# Designing a minibinder for an archaeal nucleotidyltransferase domain protein

The target is a nucleotidyltransferase domain protein from Archaea.

Target sequence: MALKNFGLNDNDLETIIAILRKYPQIEQALIFGSRAKGNFKPGSDVDIVIKGNVEDIITDISFSLNEDSLLPYKFDVLDYSSISNENLIEHINRVGIVFYERKGDNQ

Starting binder sequence: NKYGNLSEKELKSLFLKVKRELRELREEAKYKPREEIIAAIRDLIKEAEILAEYAKESGNYYVYRKFERLVEYIKAVKAAQ

The two are predicted to dock like this:
Amino acid sequence: MALKNFGLNDNDLETIIAILRKYPQIEQALIFGSRAKGNFKPGSDVDIVIKGNVEDIITDISFSLNEDSLLPYKFDVLDYSSISNENLIEHINRVGIVFYERKGDNQ
Amino acid sequence: NKYGNLSEKELKSLFLKVKRELRELREEAKYKPREEIIAAIRDLIKEAEILAEYAKESGNYYVYRKFERLVEYIKAVKAAQ
Repeated sequence: MALKNFGLNDNDLETIIAILRKYPQIEQALIFGSRAKGNFKPGSDVDIVIKGNVEDIITDISFSLNEDSLLPYKFDVLDYSSISNENLIEHINRVGIVFYERKGDNQ
Repeated sequence: NKYGNLSEKELKSLFLKVKRELRELREEAKYKPREEIIAAIRDLIKEAEILAEYAKESGNYYVYRKFERLVEYIKAVKAAQ
């Protein structure tokens, strides 16, 4: 049984999702790094990677989480399609856990 | 009290200010003395606790709970110094 809240408060994860849902360009969001592996510390960053057509808005997403929310955490927010480091891509593909996926609501 | 009659919007702005101050201290920790950083983080915790108490006393339990979690997080960051 994997840890479903990644060491986050239940309401905090819901808040993260609510923020991300405001950006229809996001197709999926994944937690990676120590919180996905379960070896995080209380002060660890929240490492998030975004899949979708988000190149032009990734900075806005990061600002929404870090600078414009009542979440206490430091967020490291990456655009999956912009990652060139092959070891990082392999890490994300191996341990990344989808926690948000856009519904096809516009259908 | 030190903060007077602060609205929820003003309390949220102060929450964000505390977050920015913590991030600045974490960056400064790379080149400033450890004891100086720990003392500054301790002062930031006191400020956040004062704001939490003000939010609670004014009946703003939503923001109060947010500050409680922020205090917990700042304490965790301090412990890692």

All structures and changes in binding described here are computational predictions, not experimental observations.

## 1. p.Ala80Glu

I'd call p.Ala80Glu a predicted winner for binding the target. Ala80, in binder helix 3, makes no lasting contact. Glutamate reaches a target loop, resting against Lys41 and Gly43 and hydrogen bonding to the Gly43 backbone. Binder Lys19 also picks up target Pro72. The longer, polar side chain probably supplies an anchor that alanine cannot, and the change is carried forward.

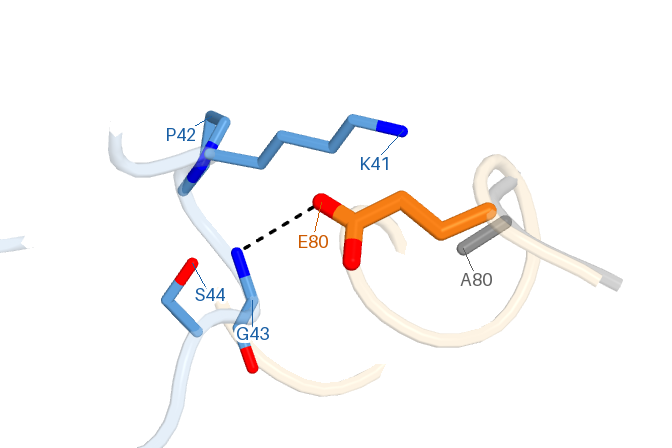
The p.Ala80Glu change, with the old side chain gray, the new one orange, and target Lys41, Pro42, Gly43 and Ser44 blue. Here and below, any dashes link polar atoms that lie close in one sampled model; the text counts only contacts that most of the models share.

## 2. p.Lys12Leu

Status of p.Lys12Leu: predicted affinity is sharply diminished versus the best design so far. Lys12, in binder helix 1, lies against target Leu70. Leucine might seem a natural partner for that greasy side chain, yet the variant cannot be placed reliably on the target, so contacts do not explain the loss. Lys12 stays.

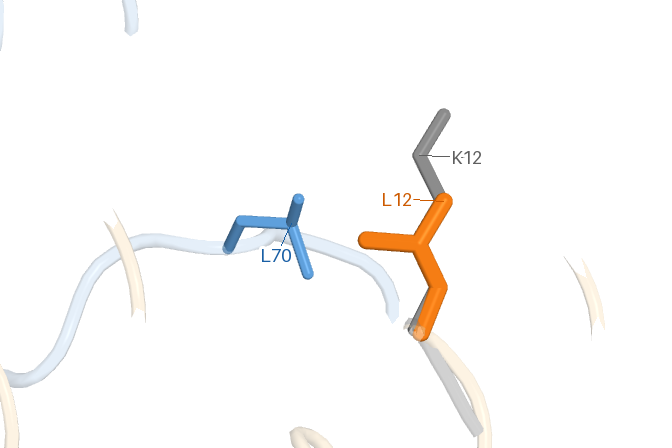
The p.Lys12Leu variant laid onto the earlier pose, beside target Leu70.

## 3. p.Ala76Asp

For the p.Ala76Asp variant, we'd expect binding on par with the best design so far. Alanine and aspartate both sit against target Pro42 from binder helix 3. The carboxylate finds no new partner and apparently costs little. Ala76 is kept.

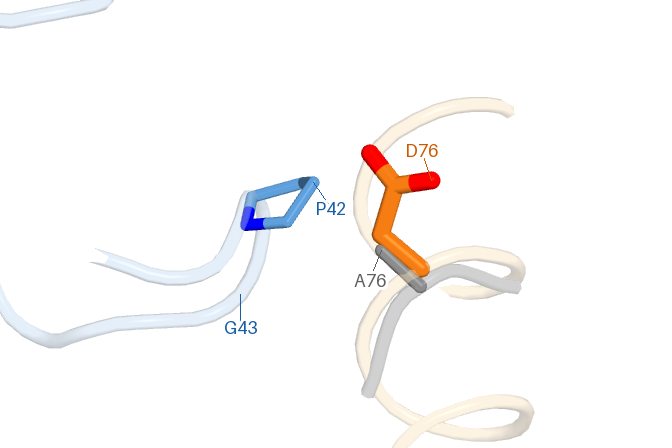
The p.Ala76Asp change with target Pro42 and Gly43.

## 4. p.Glu80Ile

Predicted binding by the p.Glu80Ile variant trails far behind that of the best design so far. Binder Glu80 touches target Lys41 and Gly43 and hydrogen bonds to the latter's backbone, whereas isoleucine yields no dependable bound structure. A branched hydrocarbon side chain cannot form hydrogen bonds, which may be part of the trouble. Glu80 stays.

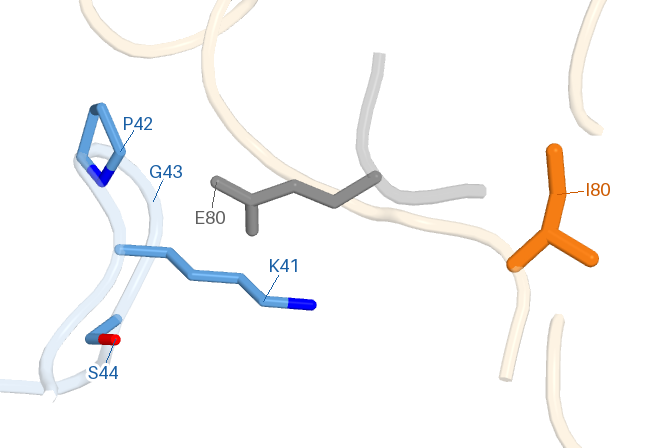
The p.Glu80Ile variant laid onto the earlier pose, with target Lys41 through Ser44.

## 5. p.Arg23His

So here's the deal with the p.Arg23His variant: it is predicted to bind the target better. Arg23, in binder helix 1, forms a salt bridge with target Glu67, hydrogen bonds to the Asn66 backbone, and touches Asn66 and Lys74. Histidine keeps only the Lys74 contact, and binder Tyr73 loses its hydrogen bond to the target Lys74 backbone.

These losses do not explain the gain, though a compact ring may be less costly to hold in place than a flexible arginine. His23 is carried forward with Glu80.

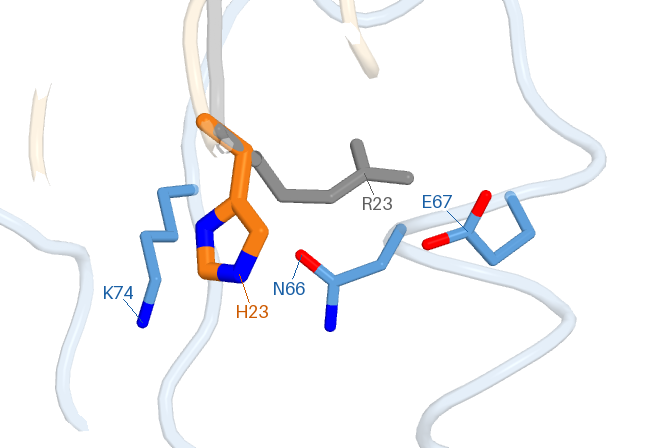
The p.Arg23His change with target Asn66, Glu67 and Lys74.

## 6. p.Lys19Gln

Following p.Lys19Gln, predicted binding to the target is reduced. Lys19, in binder helix 1, hydrogen bonds to the backbone of target Asn66 and Leu71 and lies against Asn66 and Pro72. Glutamine retains only the Leu71 bond. Backbone carbonyl oxygens carry partial negative charge, so this site probably prefers lysine's positive tip to a shorter, neutral amide. Lys19 stays.

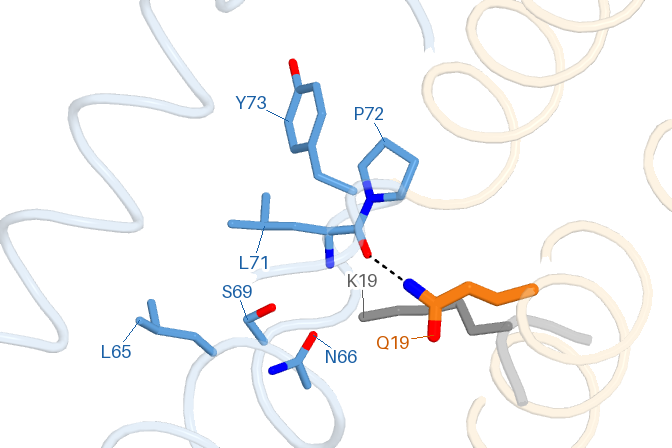
The p.Lys19Gln change with target Asn66, Ser69, Leu71 and Pro72.

## 7. p.Phe15Met

I'd call p.Phe15Met a predicted loser for binding the target. From binder helix 1, Phe15 covers target Leu70 and Leu71, while methionine reaches only Leu70. Both side chains are hydrophobic, but the broad, rigid ring seems better shaped to span these neighboring leucines. Phe15 is kept.

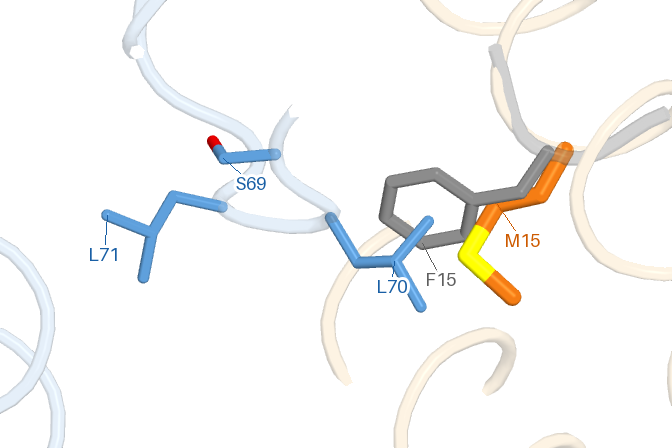
The p.Phe15Met change with target Ser69, Leu70 and Leu71.

## 8. p.Lys19Glu

Status of p.Lys19Glu: computed affinity falls far below that of the best design so far. Binder Lys19 donates hydrogen bonds to the backbone of target Asn66 and Leu71; with glutamate, no trustworthy complex emerges. A carboxylate cannot donate those bonds and would likely repel the carbonyl oxygens. This fits the order at this position: positive lysine, then neutral glutamine, then negative glutamate. Lys19 stays.

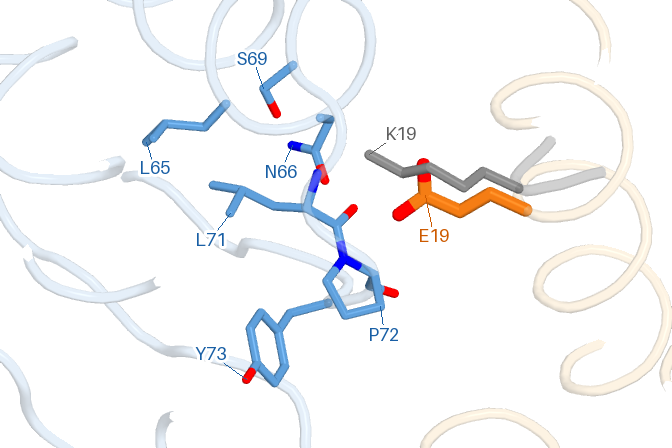
The p.Lys19Glu change with target Asn66, Ser69, Leu71 and Pro72.

## 9. p.Arg26Phe

For the p.Arg26Phe variant, we'd expect binding about level with the best design so far. Arg26, in binder helix 1, forms a salt bridge with target Asp45 and hydrogen bonds to the Gly43 backbone. Phenylalanine instead leans on target Lys74. Meanwhile, binder His23 gains a hydrogen bond to the target Pro72 backbone, and binder Tyr73 loses its hold on target Gly43. Gains and losses plausibly cancel, and Arg26 is kept.

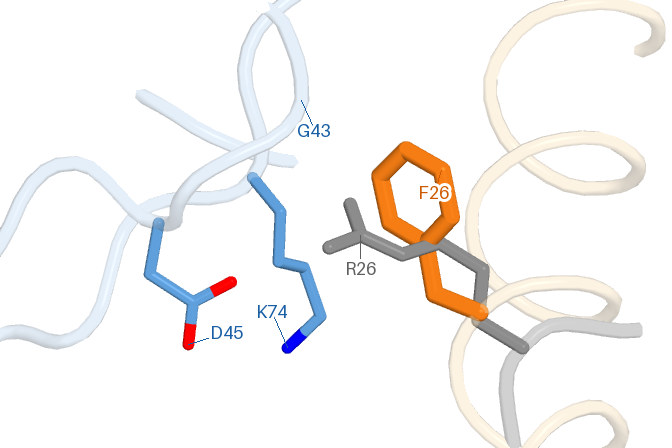
The p.Arg26Phe change with target Gly43, Asp45 and Lys74.

## 10. p.Arg69Lys

Predicted binding by the p.Arg69Lys variant resembles that of the best design so far. Arg69, in binder helix 3, makes a salt bridge with target Asp12 and a hydrogen bond to target Tyr73. Lysine merely grazes target Asn9 and Pro72. Arginine's polar contacts therefore seem to bring little net benefit, perhaps because water competes for the same groups. The change is not adopted.

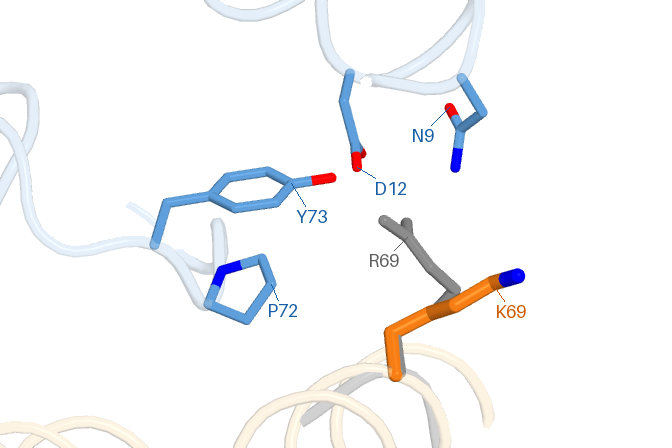
The p.Arg69Lys change with target Asn9, Asp12, Pro72 and Tyr73.

## 11. p.Val77Asp

Here's the deal with the p.Val77Asp variant: it is expected to bind the target far worse. At this position in binder helix 3, both valine and aspartate only brush target Gly43. The differences lie nearby: binder Arg26 loses its salt bridge with target Asp45, and binder Tyr73 and Glu80 lose their hydrogen bonds to the target Gly43 backbone. A charge here probably disturbs how the surrounding residues meet the loop. Val77 stays.

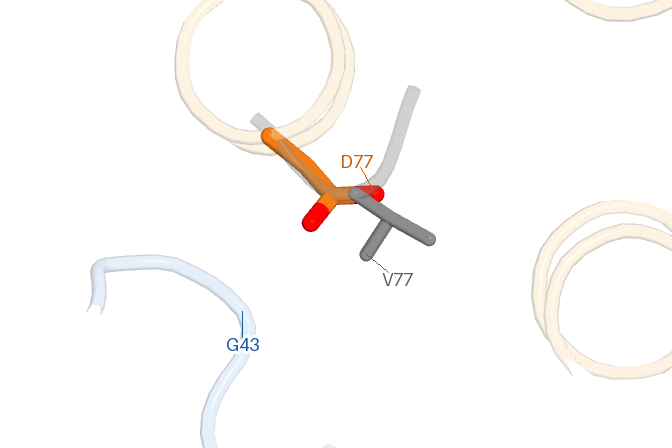
The p.Val77Asp change with target Gly43.

## 12. p.Val77Lys

Following p.Val77Lys, predicted binding is greatly reduced. Binder Val77 makes only glancing contact with target Gly43, yet lysine leaves the binder without a well-defined position on the target. Since charges of either sign fare badly, this spot likely needs a compact, nonpolar side chain. Val77 is kept.

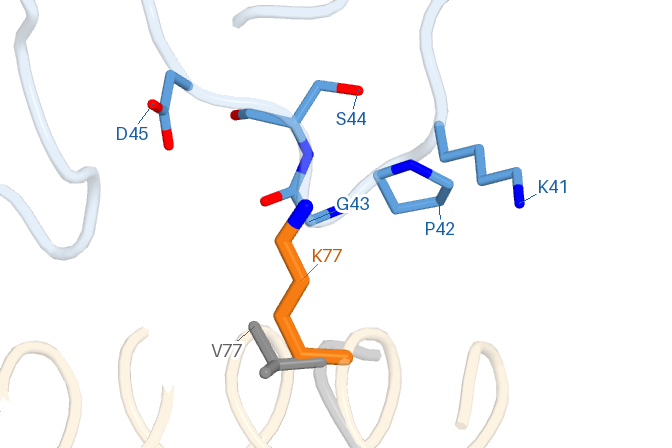
The p.Val77Lys variant laid onto the earlier pose, with target Lys41 through Asp45.

## 13. p.Glu80Trp

I'd call p.Glu80Trp a loser for predicted binding. Binder Glu80 rests against target Lys41 and hydrogen bonds to the Gly43 backbone, while tryptophan holds no consistent contact. Taken with alanine and isoleucine, this suggests that glutamate's advantage comes from its flexible, charged end rather than from size alone. Glu80 stays.

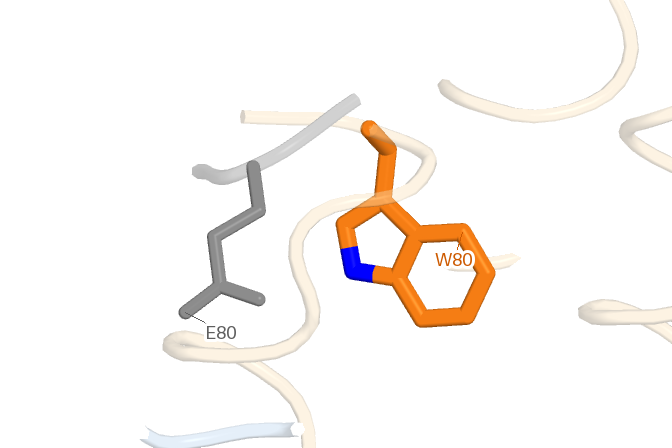
The p.Glu80Trp change, with the earlier binder laid onto the new pose.

## 14. p.Tyr73Val

Status of p.Tyr73Val: predicted affinity is diminished versus the best design so far. Binder Tyr73, in helix 3, hydrogen bonds to the target Gly43 backbone and nestles against target Gly43, Pro72 and Tyr73, bridging separate loops. Valine keeps only the Pro72 contact, presumably because it lacks both the ring's reach and the hydroxyl. The binder keeps its tyrosine.

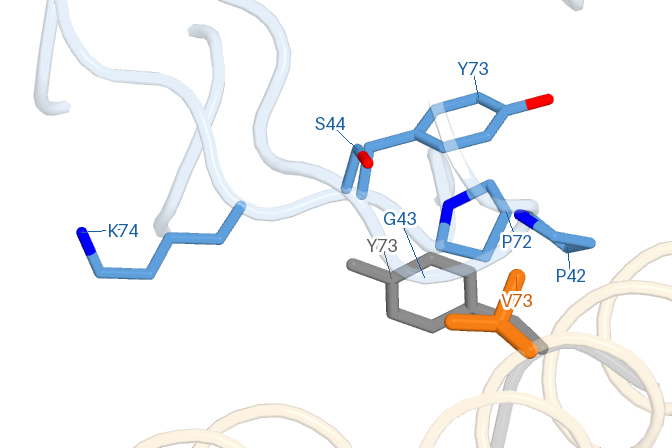
The p.Tyr73Val change with target Gly43, Pro72, Tyr73 and Lys74.

## 15. p.Leu16Tyr

For the p.Leu16Tyr variant, we'd expect binding to be much weaker than that of the best design so far. Leu16, in binder helix 1, touches target Glu67, whereas tyrosine lies along target Asp68, Ser69 and Leu70. The broader contact does not account for the loss, although the larger ring may fit awkwardly against this loop. Leu16 stays.

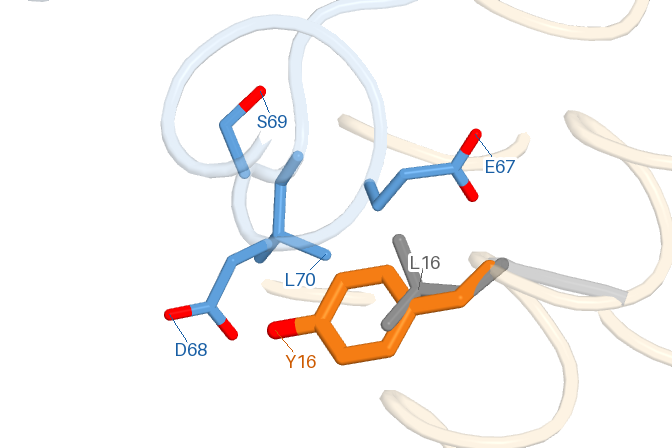
The p.Leu16Tyr change with target Glu67, Asp68, Ser69 and Leu70.

## 16. p.Tyr73Pro

Computed binding by the p.Tyr73Pro variant falls far short of the best design so far. Binder Tyr73 links target Gly43 with target Pro72 and Tyr73, but proline gives no convincing bound arrangement. Besides lacking the aromatic ring and hydroxyl, proline has no backbone amide hydrogen and may distort helix 3. The change is dropped.

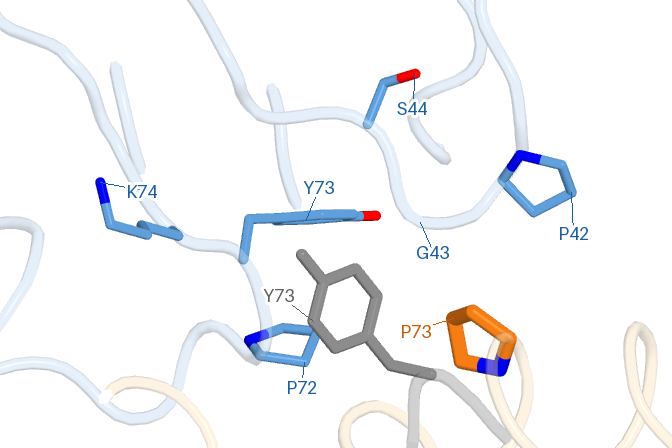
The p.Tyr73Pro variant laid onto the earlier pose, with target Gly43, Pro72 and Tyr73.

## 17. p.Lys66Met

So here's the deal with the p.Lys66Met variant: it is predicted to bind about the same. From binder helix 3, both lysine and methionine lie against target Leu70. Binder Tyr73 also regains its hydrogen bond to the target Lys74 backbone, with no clear benefit. Lysine probably contributes through its hydrocarbon stem, which methionine can mimic. Lys66 is kept.

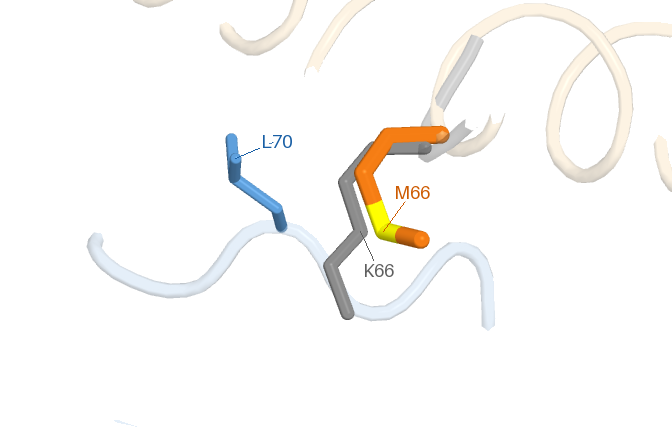
The p.Lys66Met change with target Leu70.

## 18. p.Arg69Ala

Following p.Arg69Ala, predicted binding to the target is enhanced. The binder gives up arginine's salt bridge with target Asp12 and hydrogen bond to target Tyr73, and alanine only skims target Asn9 and Pro72. Elsewhere, binder Tyr73 gains a hydrogen bond to the target Lys74 backbone, and binder Glu80 settles against target Gly43.

Lysine sheds the same arginine contacts without a gain, so the benefit may come from removing a long, positive side chain and letting helix 3 seat better. Ala69 is carried forward.

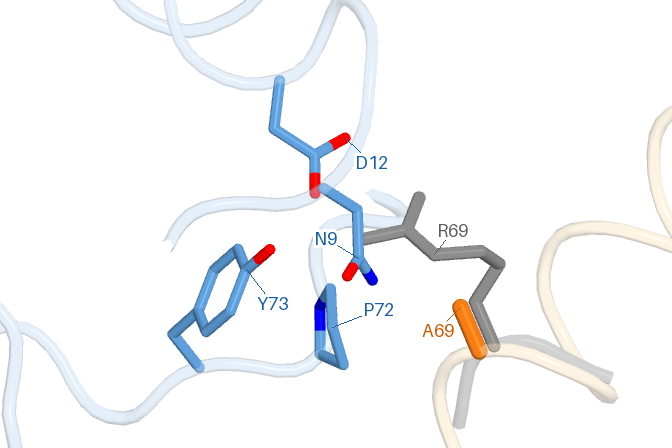
The p.Arg69Ala change with target Asn9, Asp12, Pro72 and Tyr73.

## 19. p.Tyr73Gln

I'd call p.Tyr73Gln a predicted loser by a wide margin. In the best design so far, binder Tyr73 hydrogen bonds to the backbone of target Gly43, Ser44 and Lys74, and presses against target Gly43, Pro72 and Tyr73. Glutamine bonds to the target Pro42 backbone instead and otherwise touches only Pro72. Polarity alone apparently cannot replace a hydroxyl held on a rigid ring. The tyrosine stays.

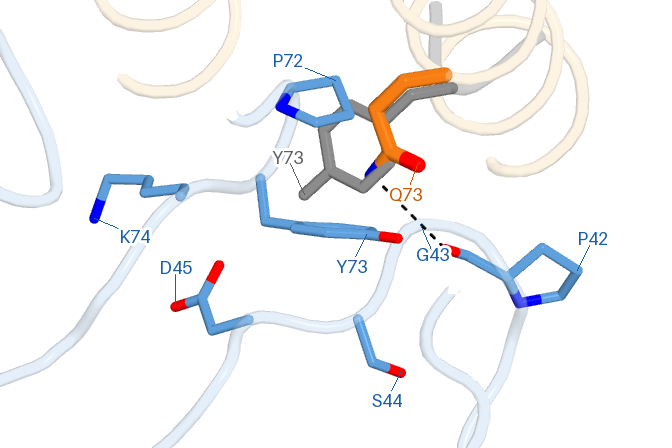
The p.Tyr73Gln change with target Pro42, Gly43, Ser44, Pro72, Tyr73 and Lys74.

## The final design

The best design overall combines p.Ala80Glu, p.Arg23His and p.Arg69Ala. It is predicted to bind far better than the starting design, and its interface is modelled with confidence.

Final binder sequence: NKYGNLSEKELKSLFLKVKRELHELREEAKYKPREEIIAAIRDLIKEAEILAEYAKESGNYYVYRKFEALVEYIKAVKAEQ

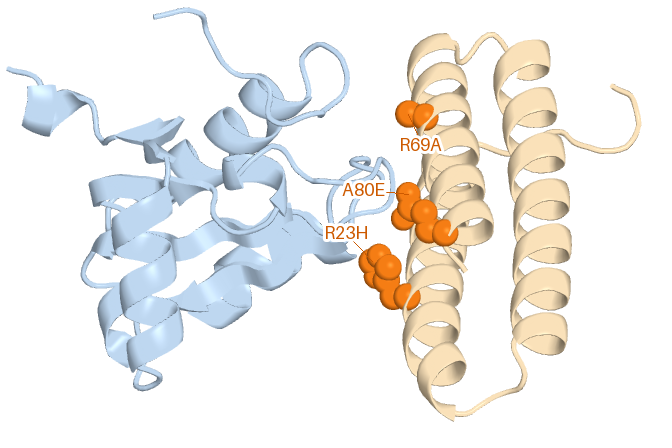
The whole final complex, with the target pale blue, the binder pale orange, and the side chains that differ from the start as orange spheres.

## What this target wants from a binder

The predictions favor a binder that hydrogen bonds to the target's exposed backbone while covering target Leu70, Leu71 and Pro72.

On binder helix 1, they favor a positive donor, Lys19, for the backbone of target Asn66, Ser69 and Leu71, and an aromatic Phe15 across the target leucines. Binder Lys12 and Leu16 are best retained, and histidine is preferred to arginine at position 23.

On binder helix 3, they favor Tyr73, whose ring and hydroxyl suit the space between the target loops, and a flexible, acidic Glu80 beside target Lys41 and Gly43. Binder positions 69 and 77 do best with small, nonpolar alanine and valine, although neither makes much contact. There is latitude at binder positions 26, 66 and 76, which tolerate phenylalanine, methionine and aspartate, respectively.

The predictions argue against neutralizing or reversing the binder's charge at 19, placing a charge at 77, replacing the aromatic rings at 15 or 73, and using leucine at 12, tyrosine at 16 or bulky hydrophobic residues at 80. They also give little reason to protect a salt bridge for its own sake: the design improves while giving up those to target Asp12 and Glu67.